Researcher: The target is a bacterial pimeloyl-ACP methyl ester carboxylesterase: MADRAAVVMLHGIGADARLWQPQAGSFAARGYRPVPLDFPGYGARPPVEAMDFEGLAADVEAAIAERGLERVVLLGHSMGGMVAQTLLRRRPDAYAAAILCATSPAFGNPSGEFQQKFVAARLKPLDEGRSMADMAEENFSHLTGPAGAGTPWRGHAIAVLGSTPSPTFRAAVRCLVTFDERASLGAIRVPVLCLAGEVDTNAPAPVMERMAGKIPGAEYRCMAGVGHLPNIEAPEAFDTIVLDFLDRHLPRNDTNERTA

The starting nanobody, numbered sequentially along its chain, is: QVQLQESGGGLVQAGGSLRLSCAASGSIDGYDIMGWYRQAPGKQRELVAAITNGGSTVYANSVKGRFTISRDNAANTVYLQMNSLKPEDTAVYYCNVDRFYHYPDLEDYWGQGTQVTVSS

Where does it sit?

Modeller: It covers target residues around Phe107 and Phe114, Arg182 to Gly186, and Asn202 to Lys214, largely with CDR3. All structures and binding outcomes here are computed, not measured. Each variant mutates the parent, the best nanobody so far.

Researcher: In CDR3, Tyr103 touches target Phe107, Asn202 and Pro204 and hydrogen-bonds to Asn202's backbone. Should Y103K go into the affinity-maturation round?

Modeller: No; it is predicted to undermine binding. Lysine finds no stable partner, and binder Asp98 loses its salt bridge to target Arg182. A flexible, charged chain probably suits this largely nonpolar patch poorly.

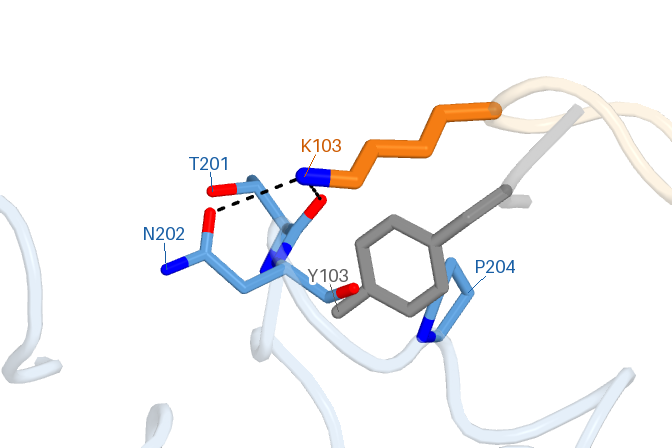
Y103K near target Thr201, Asn202 and Pro204, with the old binder overlaid on the new pose: old side chain gray, new orange, target residues blue. The close-ups each come from a single predicted structure, whose polar contacts are dashed; the discussion ignores those that don't recur across predictions.

Researcher: CDR3's Phe100 lies against target Ala106, Phe107, Gly108 and Arg182, while Tyr101 grazes Asn109. What's F100Q/Y101E likely to do?

Modeller: Likely enhance binding, so it becomes the parent. Gln100 hydrogen-bonds to the target's Gly108 backbone; Glu101 makes no lasting contact. An amide may suit that exposed backbone, though either mutation could be responsible.

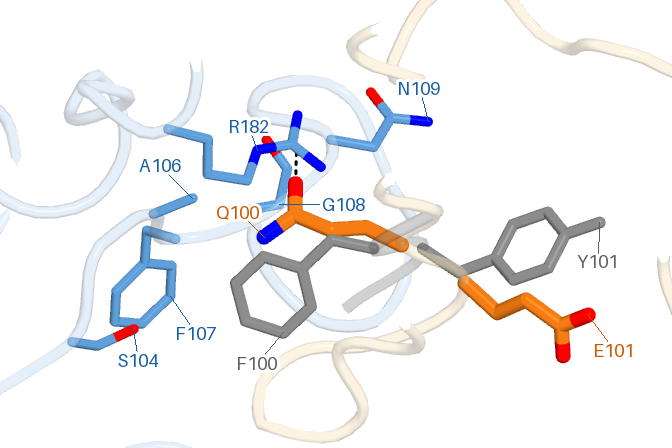
F100Q/Y101E near target Ala106, Phe107, Gly108, Asn109 and Arg182.

Researcher: Ile33 in CDR1 contacts target Arg182 and Ala183, and Pro104 in CDR3 meets Pro204. How does I33V/P104Y rank?

Modeller: Above the parent in predicted binding, and both mutations stay. Val33 keeps the same partners, Tyr104 adds target Phe114, and binder Gln100 shifts its hydrogen bond to Ala106's backbone. Extra aromatic contact might help, but this pair cannot establish that.

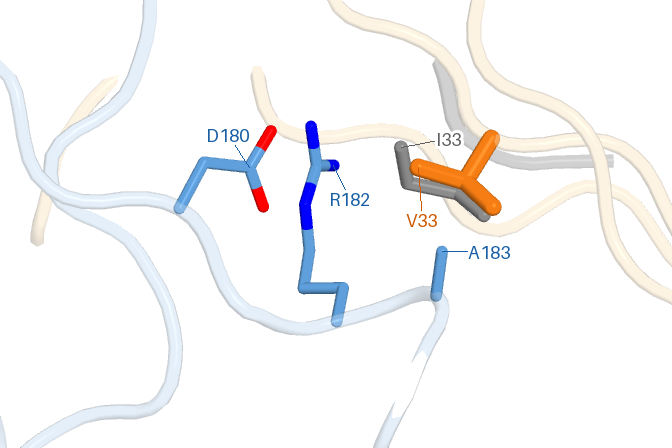
I33V near target Asp180, Arg182 and Ala183.

Researcher: Val58 in CDR2 rests on target Ala183 and Ser184; Asn96 in CDR3 hydrogen-bonds to Lys214. Should V58L/N96S go forward?

Modeller: No; predicted binding falls sharply. Leu58 loses Ala183, Ser96 hardly reaches Lys214, and binder Asp108 loses its bridge to that lysine. Leucine may fit poorly, serine may be too short, or both.

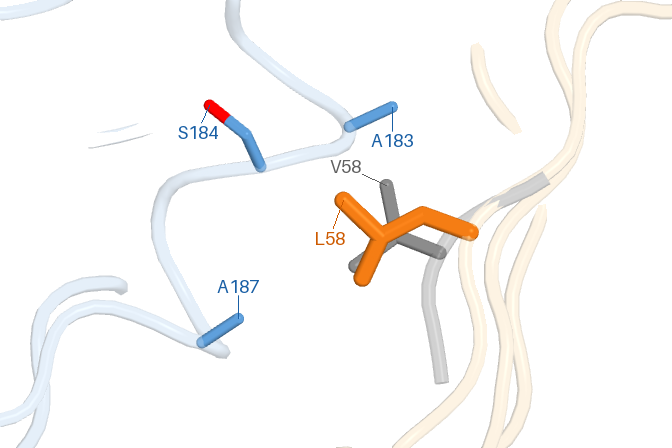
V58L near target Ala183, Ser184 and Ala187.

Researcher: Besides that Asn96 bond, CDR3's Asp98 forms salt bridges with target Arg182, Arg210 and Lys214. What's N96L/D98K likely to do?

Modeller: Likely diminish binding greatly. No reliable bound arrangement emerges, so the new contacts are unknown. Lysine among positive charges plausibly brings repulsion, and leucine's side chain cannot hydrogen-bond.

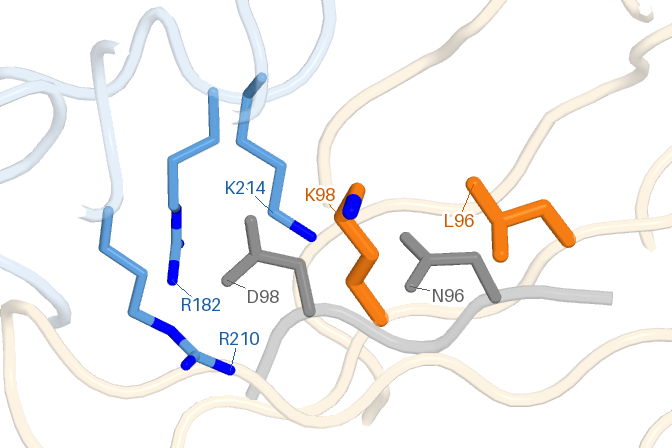
N96L/D98K near target Arg182, Arg210 and Lys214.

Researcher: CDR1's Tyr31 covers target Gly108, Asn109 and Pro110, with a backbone bond to Arg182. Gln100 contacts Ala106 and Arg182. Where does Y31D/Q100E rank?

Modeller: Far below the parent in the predictions. Asp31 loses Gly108 and Pro110, and Glu100 trades its contacts for a bond to Gly108's backbone. Lost surface contact may explain it; adding acids near an arginine is evidently no sure gain.

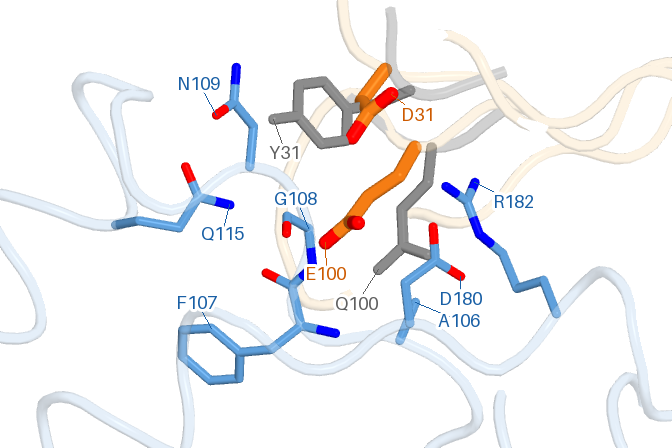
Y31D/Q100E near target Ala106, Gly108, Asn109 and Arg182.

Researcher: Tyr104 touches target Phe114 and Pro204. Should Y104Q go forward?

Modeller: Optional; predicted binding seems unaffected, and the parent stays. Glutamine keeps Pro204 but loses Phe114. That aromatic contact therefore looks dispensable, which weakens it as an explanation for the I33V/P104Y gain.

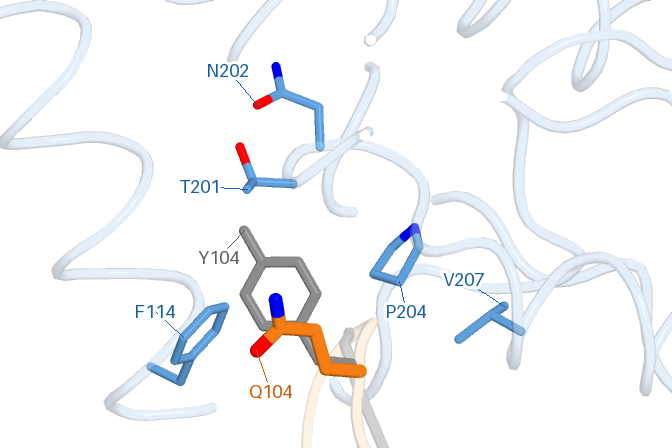
Y104Q near target Phe114, Asn202 and Pro204.

Researcher: Tyr103 now contacts target Phe107, Phe114 and Asn202, still bonding to the latter's backbone. What's Y103P likely to do?

Modeller: Likely enhance binding, making it the new parent. Proline gives up Asn202 but keeps both phenylalanines. Binder Tyr104 picks up Asn202, and Gln100 bonds to target Arg210. Unlike lysine, proline offers a compact nonpolar surface, and it may also stiffen the loop favorably.

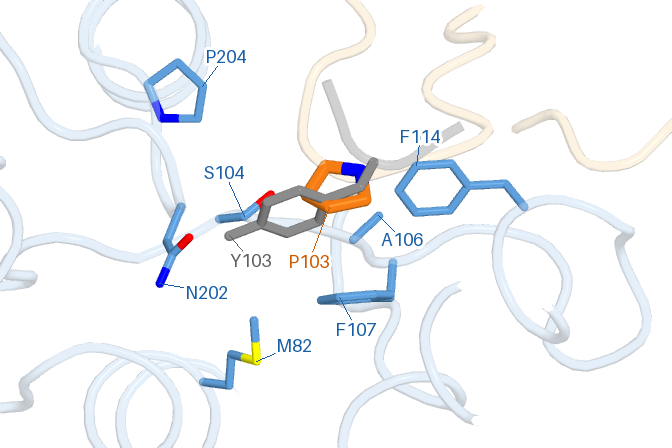
Y103P near target Phe107, Phe114, Asn202 and Pro204.

Researcher: In CDR3, Leu106 touches target Pro206 and Val207, while Asp108 contacts Arg210 and pairs with Lys214. How does L106H/D108R rank?

Modeller: Far below the parent in predicted binding. His106 lies against Val207, Arg210 and Lys214. Arg108 still meets Lys214, but without a salt bridge, and binder Asp98 and Gln100 lose their bonds to Arg210. Charge repulsion is plausible, though histidine may contribute.

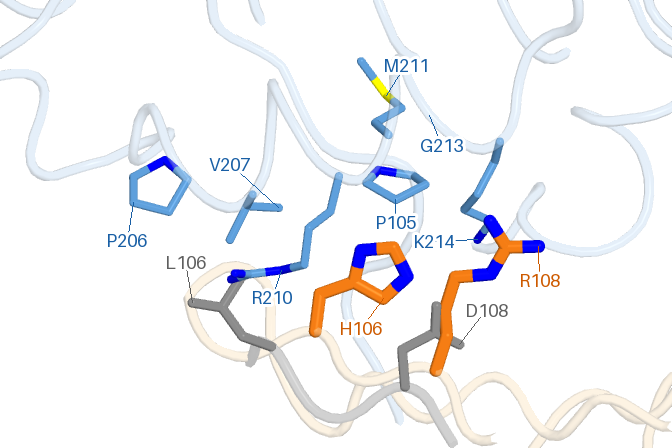
L106H/D108R near target Pro206, Val207, Arg210 and Lys214.

Researcher: Tyr31 still spans target Gly108 to Pro110, and Pro103 meets Phe107 and Phe114. Should Y31L/P103V go forward?

Modeller: No; it seems to weaken modelled binding. Valine keeps both phenylalanines, whereas leucine loses Gly108 and Pro110. Reduced coverage at 31 could matter, as could losing proline's rigidity.

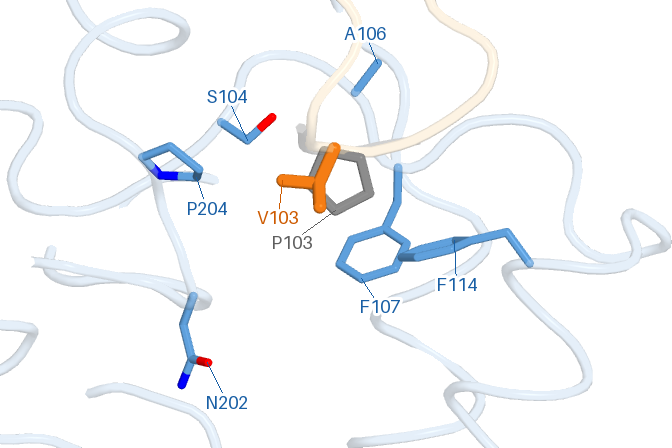
P103V near target Phe107, Phe114 and Asn202.

Researcher: Leu106 sits against target Pro206 and Val207. What's L106D likely to do?

Modeller: Likely nothing to binding, so leucine stays. Aspartate exchanges those nonpolar contacts for a salt bridge with target Arg210, apparently an even trade.

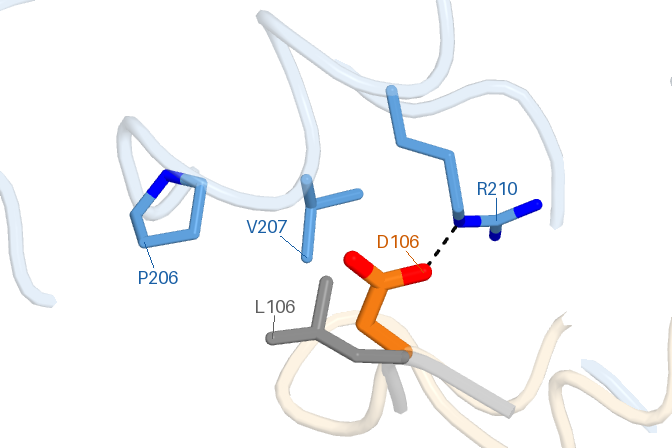
L106D near target Pro206, Val207 and Arg210.

Researcher: Asn96 now only brushes target Lys214, while Asp98 bridges Arg182, Arg210 and Lys214. Where does N96Y/D98E rank?

Modeller: Below the parent in the predictions. Tyr96 gains no real contact. Glu98 keeps a backbone bond to Arg182 but forms no salt bridges. The longer acid may misplace its charge, although the bulky tyrosine could also interfere.

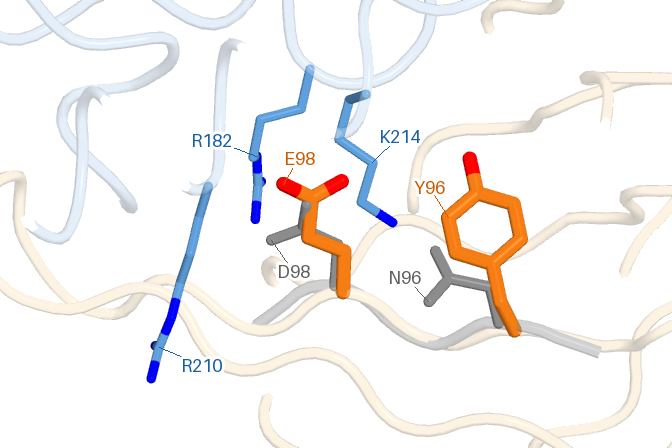
N96Y/D98E near target Arg182, Arg210 and Lys214.

Researcher: Tyr31 lies across target Gly108, Asn109 and Pro110. Should Y31H go forward on its own?

Modeller: No; it is predicted to undermine binding. Histidine keeps the backbone bond to Arg182 and adds a hydrogen bond to Asn109, yet loses Gly108 and Pro110, as aspartate and leucine do. This single mutation suggests that tyrosine's broad coverage is worth more than the new bond.

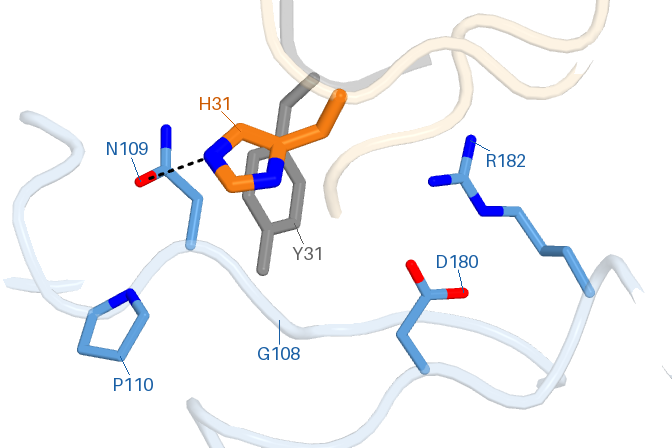
Y31H near target Gly108, Asn109, Pro110 and Arg182.

Researcher: Asp98 pairs with target Arg182, Arg210 and Lys214, and Tyr104 touches Phe114, Asn202 and Pro204. What's D98N/Y104W likely to do?

Modeller: Likely diminish binding. Trp104 keeps those partners and adds a bond to Asn202's backbone. Asn98 hydrogen-bonds to Arg182 but cannot form salt bridges. Losing the charge is a plausible cause, though tryptophan is not tested separately.

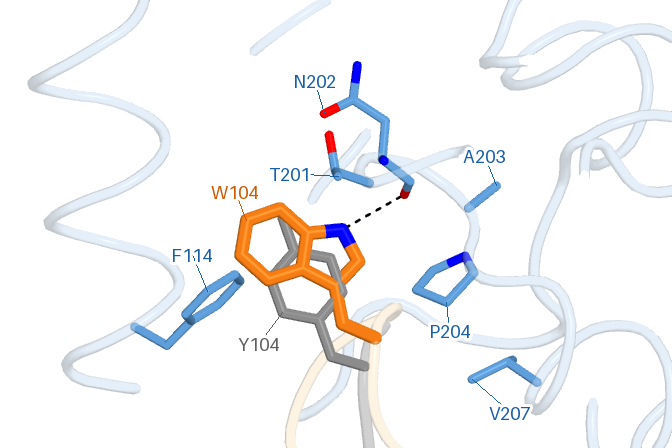
Y104W near target Phe114, Asn202 and Pro204.

Researcher: The backbone of CDR3's Asp105 bonds to target Arg210; Asp108 contacts Arg210 and bridges Lys214. How does D105T/D108S rank?

Modeller: Above the parent in predicted binding, so both are kept. Thr105 only skims target Val207, and Ser108 hardly meets Lys214. Binder Asp98 loses its arginine salt bridges, while framework Tyr37 gains a bond to target Lys214, Leu47 reaches Ala187, and Leu106 meets Arg210. These contacts don't clearly explain the gain.

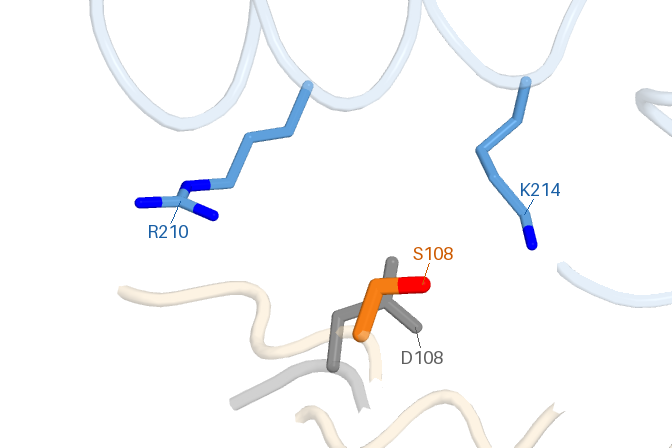
D108S near target Arg210 and Lys214.

Researcher: Which design comes out best overall?

Modeller: That one, carrying I33V/F100Q/Y101E/Y103P/P104Y/D105T/D108S. It is predicted to bind far better than the start, with a confidently modelled interface: QVQLQESGGGLVQAGGSLRLSCAASGSIDGYDVMGWYRQAPGKQRELVAAITNGGSTVYANSVKGRFTISRDNAANTVYLQMNSLKPEDTAVYYCNVDRQEHPYTLESYWGQGTQVTVSS

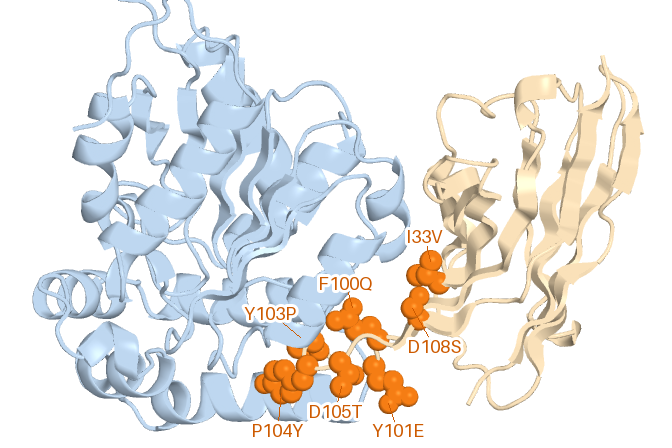
The final complex, with the target pale blue, the binder pale orange and side chains that differ from the start as orange spheres.

Researcher: So what does this target want from a binder?

Modeller: The predictions favor tyrosine at binder position 31, covering target Gly108 to Pro110, and proline at 103, against Phe107 and Phe114. They favor keeping Asp98 and Asn96 facing Lys214, with Asp98's backbone bonded to Arg182, although both positions are only tested in paired mutations. With the same caveat, they support valines at 33 and 58 over target Ala183, and glutamine at 100 along the Ala106 backbone.

Other positions look more forgiving: 104 accepts tyrosine or glutamine, 106 accepts leucine or aspartate, and 105 and 108 do better as a small, neutral, polar pair than as acids. The predictions argue against lysine at 103, smaller side chains at 31, and positive charges at 98 or 108 facing the target's arginines and Lys214. They also suggest that an added hydrogen bond or salt bridge need not help when it costs a good surface fit.